Side-chain replacements in a minibinder against a bacterial single-stranded DNA-binding protein

The starting design is a 94-residue minibinder that lies along the exposed strands of its target, a bacterial single-stranded DNA-binding protein. Nothing here is measured: the structures are predictions, and every statement about binding is inferred from them.

Target sequence: MNINQLVVAGRLTKDAENSQTQKGTSMSKFRLAVNDRRNDDTLFLNVLCFGKMAEALGPHLNKGLLVGVQGKLKIDDYEDKEGVKRTSVCVMADDISLGPKNGDGASKSKSSESSDESVPF

Starting design: GSPILLAINVPKEKEDELKEILEKNVKEIEAKYKKKDNVIFIVKLDSEEELEKLKEKIKEKGLEKDVELFGDDNVIVWEEDGKKVYMPKIYYER

Predicted structure:
């Protein structure tokens, strides 16, 4: 049995890096902050996206955006240039869903507002 | 310039032979990924001329048939905490 699927939601820590491979395939790479409400922890995950999805979504993947990601988890051990053992962790995205642009916790609730009659600025 | 990122795949039995060639012919081995049967080295070269010299050294040592070379589009680069992390794409595609 071969099952490798991960579903997470989080916010981009920076704008995505969008590029093309030598063969012209679009690639978007970004890092998510995924909060764990239960322990008040944050998990950071690197995400890769290729092809039409990267081309269509890459320009919209900006710092702070909430996204949902479904994909495959990849974990690899390696030695860096100094011989130090490290672990790379990445999600190979199969699907990305963009969240609401004004849903970053306690900020911007006034843009989802509140009636226009009594809203403080 | 334009540095060239290269992923070099070799059977596990030939890891030490290739490593010796790389240590003498490239500035740094940026990363090494070990799997059960093979090893991938990631290196950075300054030019196509250096790439051709490296290929020639590999051939001189009798490793040409053991080694598989993958160019820039087979290396993924991340920046984490001011350091670069290099990943061989062949582990992440498909």
């Amino acid at each position: 049995m071969n099952i490798n699927q991960l579903v997470v939601a989080g916010r981009l820590t920076k704008d995505a890096e969008n590029s093309q491979t030598q063969k012209g395939t679009s690639m978007s790479k970004f890092r998510l902050a995924v909060n764990d409400r239960r322990n008040d922890d944050t998990l950071f995950l690197n995400v890769l996206c290729f092809g039409k999805m990267a081309e269509a979504l890459g320009p919209h993947l900006n710092k702070g955006l909430l996204v949902g990601v479904q994909g495959k988890l990849k974990i690899d051990d390696y030695e860096d240039k100094e011989g130090v053992k490290r672990t790379s962790v990445c999600v190979m995205a199969d699907d990305i869903s963009l969240g609401p642009k004004n849903g970053d916790g306690a900020s911007k609730s006034k843009s989802s507002e509140s009636s226009d009659e009594s809203v403080p600025f | 310039g334009s540095p060239i990122l290269l992923a070099i795949n070799v059977p596990k039995e030939k890891e030490d032979e290739l490593k010796e060639i790389l240590e003498k012919n490239v500035k740094e081995i940026e990363a090494k990924y070990k799997k059960k049967d093979n090893v991938i080295f990631i290196v950075k070269l300054d030019s196509e001329e250096e790439l051709e010299k490296l290929k020639e050294k590999i051939k001189e040592k009798g490793l040409e048939k053991d080694v598989e070379l993958f160019g820039d589009d087979n290396v993924i680069v991340w920046e984490e905490d001011g350091k670069k992390v290099y990943m061989p794409k062949i582990y992440y595609e498909r």

The binder makes backbone hydrogen bonds in two places. In its second strand, E30 and K32 bond to target K81 and E79, while the neighbouring Y33 rests on target D76 and Y78. In its fifth strand, V77 bonds to target K29, with W78 lying across target K29, F30, N46, V47 and L48. Binder Y92 adds contacts with target K74, D76, S88 and C90. Each mutant is compared with the template, the best design so far, and all replacements are in the binder.

A31->T + D72->N is predicted to be harmless. In the second strand, threonine settles against target Y78, which alanine only grazes, but brings no evident benefit. Loop position 72 has no lasting contact with either side chain.

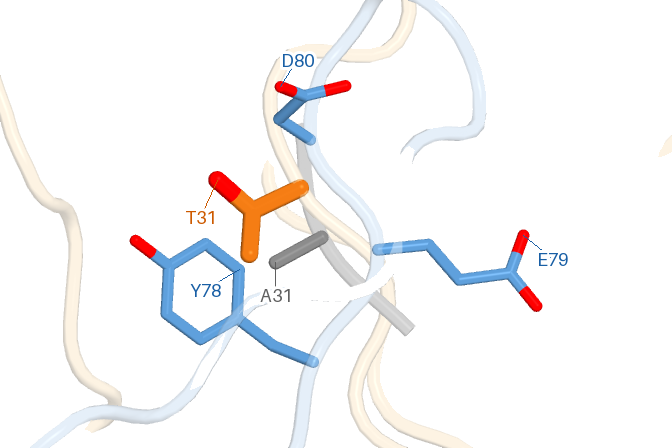
A31->T beside target Y78, E79 and D80, with the old side chain gray, the new one orange and target residues blue. Each close-up shows one of several predicted models, with close polar atoms joined by dashes; the text goes by what most predictions agree on, which may be fewer bonds.

With N74->S + Y91->L, computed binding goes up, and this mutant becomes the template. Both loop residues are peripheral: serine comes just within reach of target Q22, and leucine brushes target K74 and D76, where tyrosine brushes only K74. Binder K89 gains a hydrogen bond to the backbone of target Q20, which may contribute, but neither replacement can be credited alone.

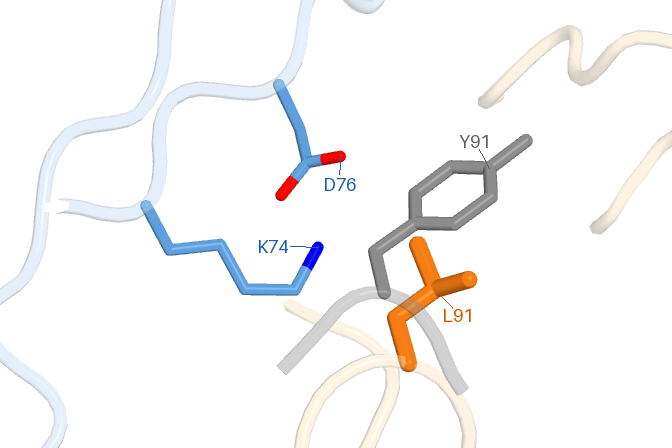
Y91->L near target K74 and D76.

A31->S + D73->A is predicted to be harmful. Serine keeps alanine's contact with target Y78, and loop residue 73, already only skimming target S19, Q20 and Q22, now skims Q20 alone. Such small changes do not explain the loss.

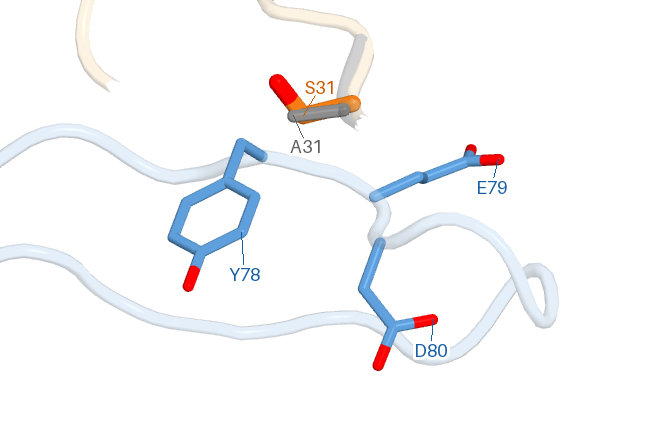
A31->S beside target Y78, E79 and D80.

Computed binding goes down sharply with K32->A + Y33->E, and no reliable pose remains. The mutant removes both the lysine that pairs with target E79 and the ring that covers target D76 and Y78. Placing glutamate beside the acidic D76 plausibly adds repulsion to the lost packing.

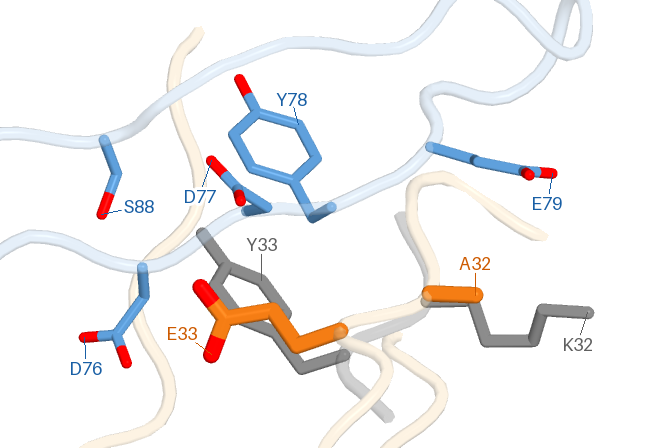
Y33->E and K32->A with target D76, D77, Y78, E79 and S88.

W78->F + E80->H is predicted to be very harmful. In the template, tryptophan spans target K29, F30, N46 and L48, while glutamate forms a salt bridge with target R31 and a hydrogen bond with N46. The binder now shifts, and both new rings meet target F50 instead. A smaller ring and a lost negative charge may leave the fifth strand poorly anchored.

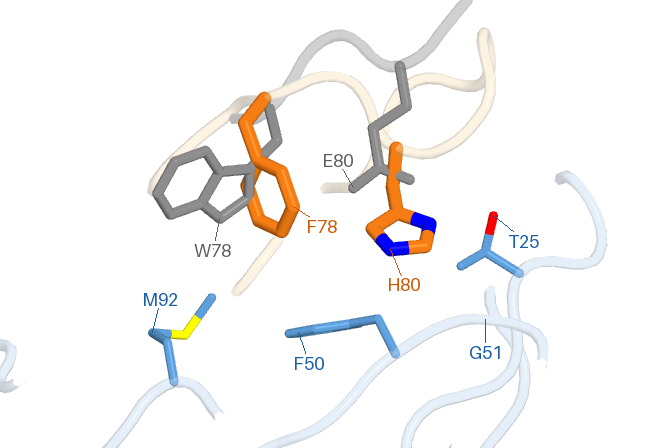
W78->F and E80->H with target T25, F50, G51 and M92, the old binder laid onto the new pose.

K32->I + E93->Q leaves computed binding about level. Isoleucine keeps the backbone bond to target E79, and binder K34 takes over the salt bridge, perhaps compensating. Near the binder's C-terminus, glutamine gives up glutamate's hydrogen bond to the backbone of target Q22 at no apparent cost.

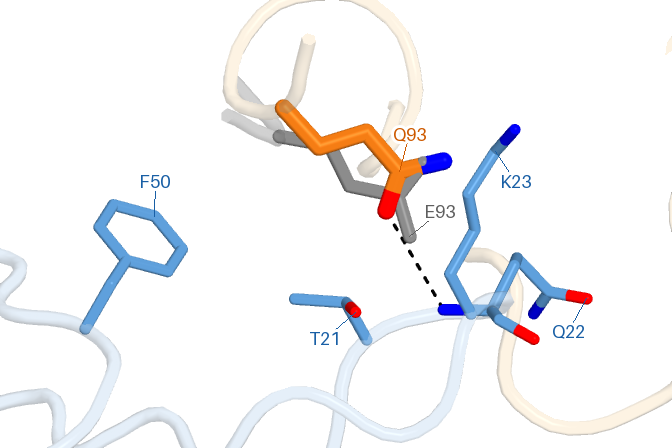
E93->Q near target T21, Q22, K23 and F50.

Y33->W + K89->A is predicted to be helpful and is carried forward as the template. The larger ring keeps target D76 and Y78 and also reaches S88, previously contacted by binder M87. Alanine abandons lysine's contacts with target Q20 and M27. Meanwhile, binder L69 and G71 form backbone hydrogen bonds to target Q22, and binder F70 meets target K23. Removing the long lysine may let this target loop approach, although the two replacements are not separated.

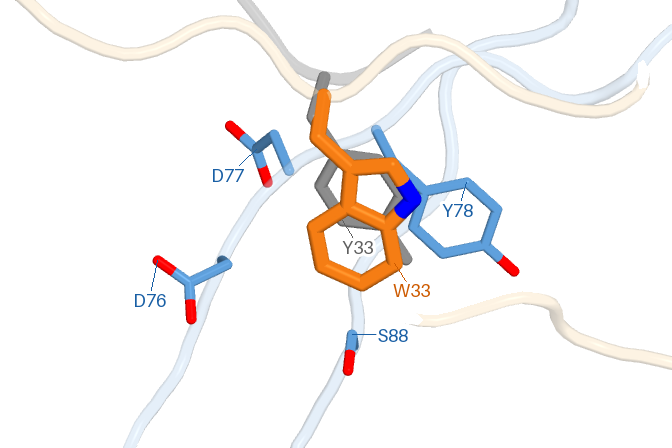
Y33->W with target D76, D77, Y78 and S88.

With A89->G + E93->L, computed binding goes down steeply. In this template E93 hydrogen-bonds to target T21 and T25 and also lies against K23 and F50. Leucine cannot accept those bonds and retains only F50, while glycine loses alanine's faint contact with T21. Binder L69, F70 and S74 also lose contacts with target Q22 and K23, suggesting a looser hold on the whole loop.

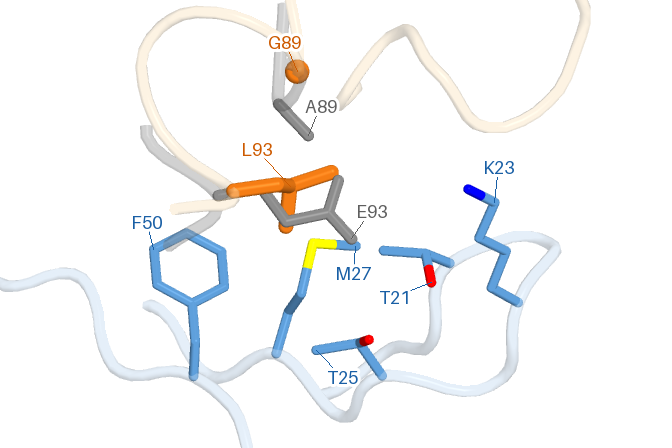
E93->L and A89->G with target T21, K23, T25, M27 and F50.

A31->S + D73->A, repeated on the present template, is predicted to be harmless. Residue 31 stays at the fringe of target Y78 and E79, and alanine rests on target T21 as aspartate does. The effect of this pair seems to depend on its background.

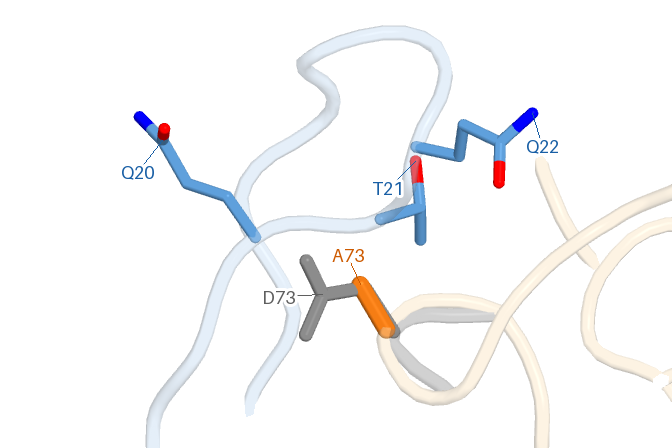
D73->A beside target Q20, T21 and Q22.

K32->Y + E93->D makes computed binding go down a long way. Tyrosine keeps the backbone bond to target E79 but cannot form the salt bridge. Aspartate, one carbon shorter than glutamate, still bonds to target T21 but loses the T25 bond and the K23 contact. Since isoleucine is tolerated at 32 on an earlier template, the shortened acid is the likelier cause.

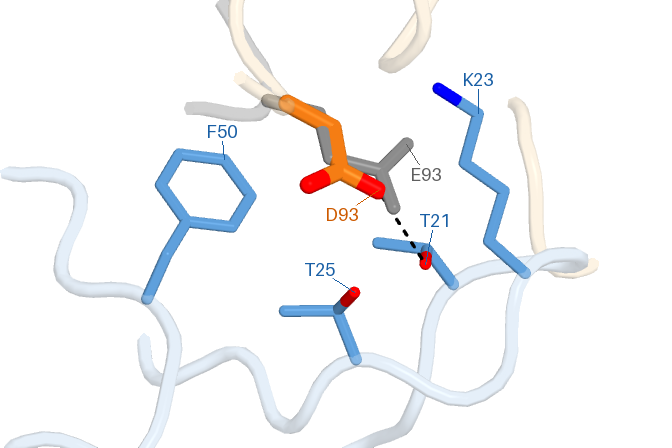
E93->D with target T21, K23, T25 and F50.

W33->F + S74->A is predicted to be strongly harmful. Phenylalanine covers target D76 and Y78 but falls short of S88. Alanine lacks the hydroxyl with which serine bonds to the backbone of target Q22, and binder L69 and F70 lose their loop contacts too. Either replacement could be responsible.

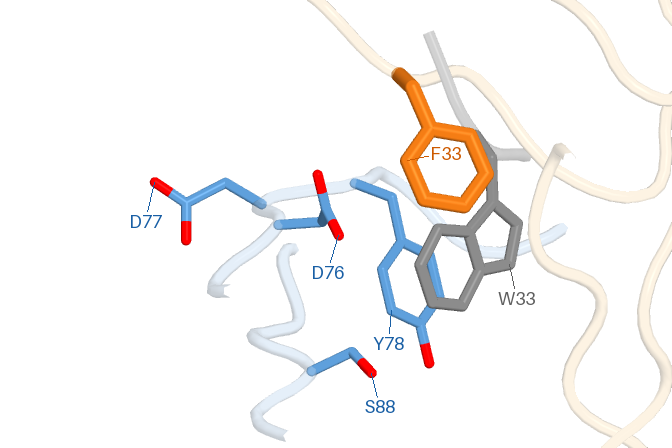
W33->F with target D76, D77, Y78 and S88.

Computed binding goes down with K35->W + E64->D. The loop lysine forms a salt bridge with target D76, despite the nearby positive charge of target K74, whereas tryptophan finds no stable partner. Position 64 stays away from the target, so the missing bridge is the more direct explanation.

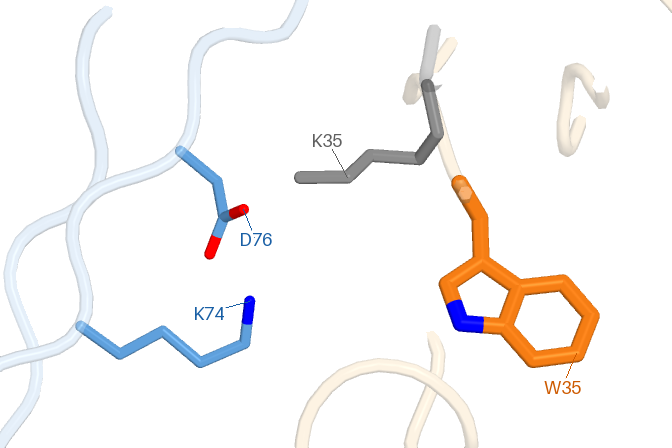
K35->W near target K74 and D76.

For W33->Y + W78->Y, the prediction is very harmful. Tyrosine at 33 loses target S88, while tyrosine at 78 keeps only target K29 and leaves F30, N46 and L48. As with phenylalanine there, a single ring appears unable to cover the surface that tryptophan spans.

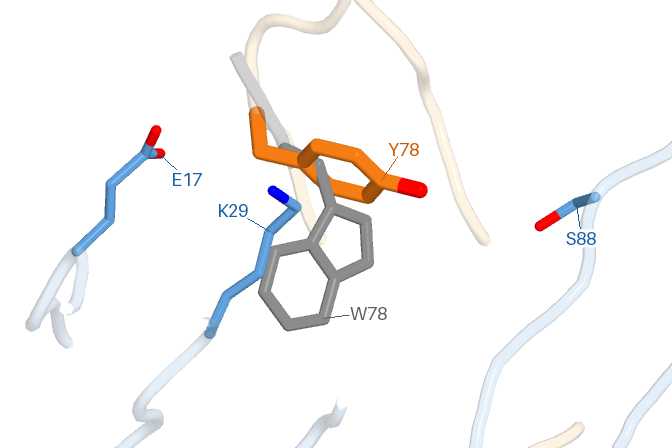
W78->Y with target E17, K29 and S88, the old binder laid onto the new pose.

E28->P + E93->Y sends computed binding far down. Proline removes a loop salt bridge to target K81. Tyrosine lies on target T21, T25 and F50 and bonds to T25, but loses the T21 bond and the K23 contact. The hold of binder L69, F70 and S74 on the target loop lapses again, so bulk seems a poor substitute for glutamate.

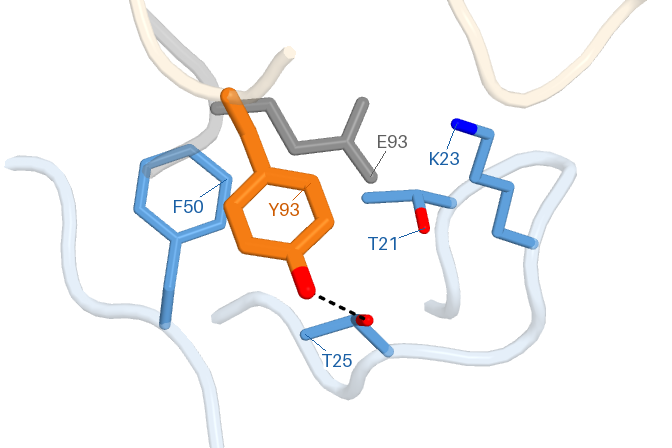
E93->Y with target T21, K23, T25 and F50.

W33->Y + S74->D is predicted to be harmless. Tyrosine gives up target S88, which binder M87 covers again, and aspartate preserves the hydrogen bond to the backbone of target Q22. Tryptophan at 33 is thus dispensable in this setting, which points to position 78 in the paired tyrosine mutant. The L69 and F70 contacts vanish here too, so their loss alone need not be costly.

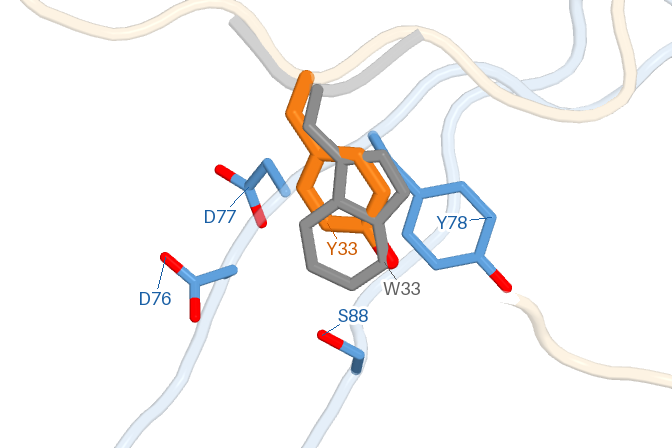
W33->Y with target D76, D77, Y78 and S88.

With K83->Y + E93->D, computed binding goes down markedly. In the sixth strand, tyrosine exchanges a like-charge encounter with target R86 for packing against it, ordinarily a favourable trade. Aspartate, however, again misses target T25 and K23. Its presence in two greatly weakened predictions suggests that length matters at 93.

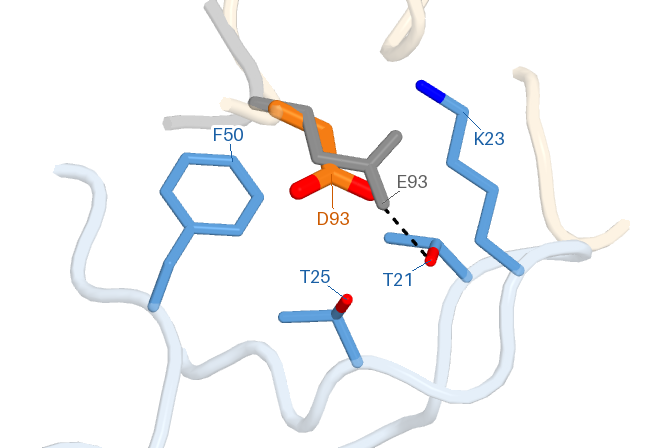
E93->D beside target T21, K23, T25 and F50.

The best design carries N74->S + Y91->L and Y33->W + K89->A. Its computed binding is far above that of the start, and its interface is modelled with confidence.

Final design: GSPILLAINVPKEKEDELKEILEKNVKEIEAKWKKKDNVIFIVKLDSEEELEKLKEKIKEKGLEKDVELFGDDSVIVWEEDGKKVYMPAILYER

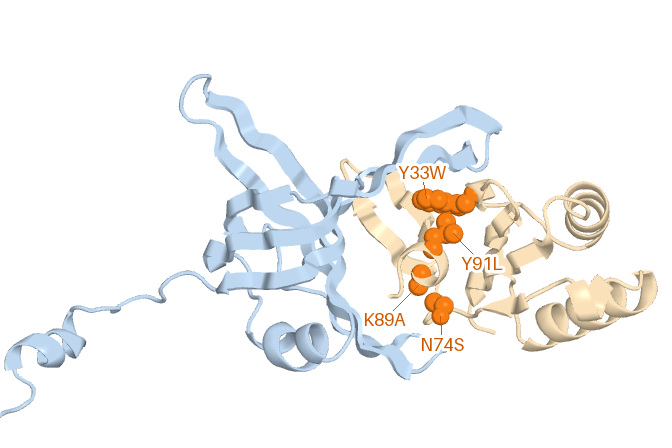
The final complex, with the target pale blue, the binder pale orange and side chains that differ from the start as orange spheres.

The predictions favor a binder that keeps its backbone bonds to target K29, E79 and K81 and covers the adjoining surfaces with aromatic side chains. These are tryptophan at binder position 78 over target F30, N46 and L48, tryptophan or tyrosine at 33 over target D76 and Y78, and Y92, never varied, over target F50, C90 and M92. Around them, the preferred designs match charges, with binder K35 against target D76, binder E80 against target R31 and binder E28 against target K81.

At the target's T21 to T25 stretch, the predictions favor a small hydrogen-bonding residue at binder position 74 and, with alanine at 89, a full-length glutamate at 93. Because every replacement comes paired, these preferences remain inferences. They argue against smaller rings at 78, an acid at 33, losing the lysine at 35, and shorter or hydrophobic side chains at 93.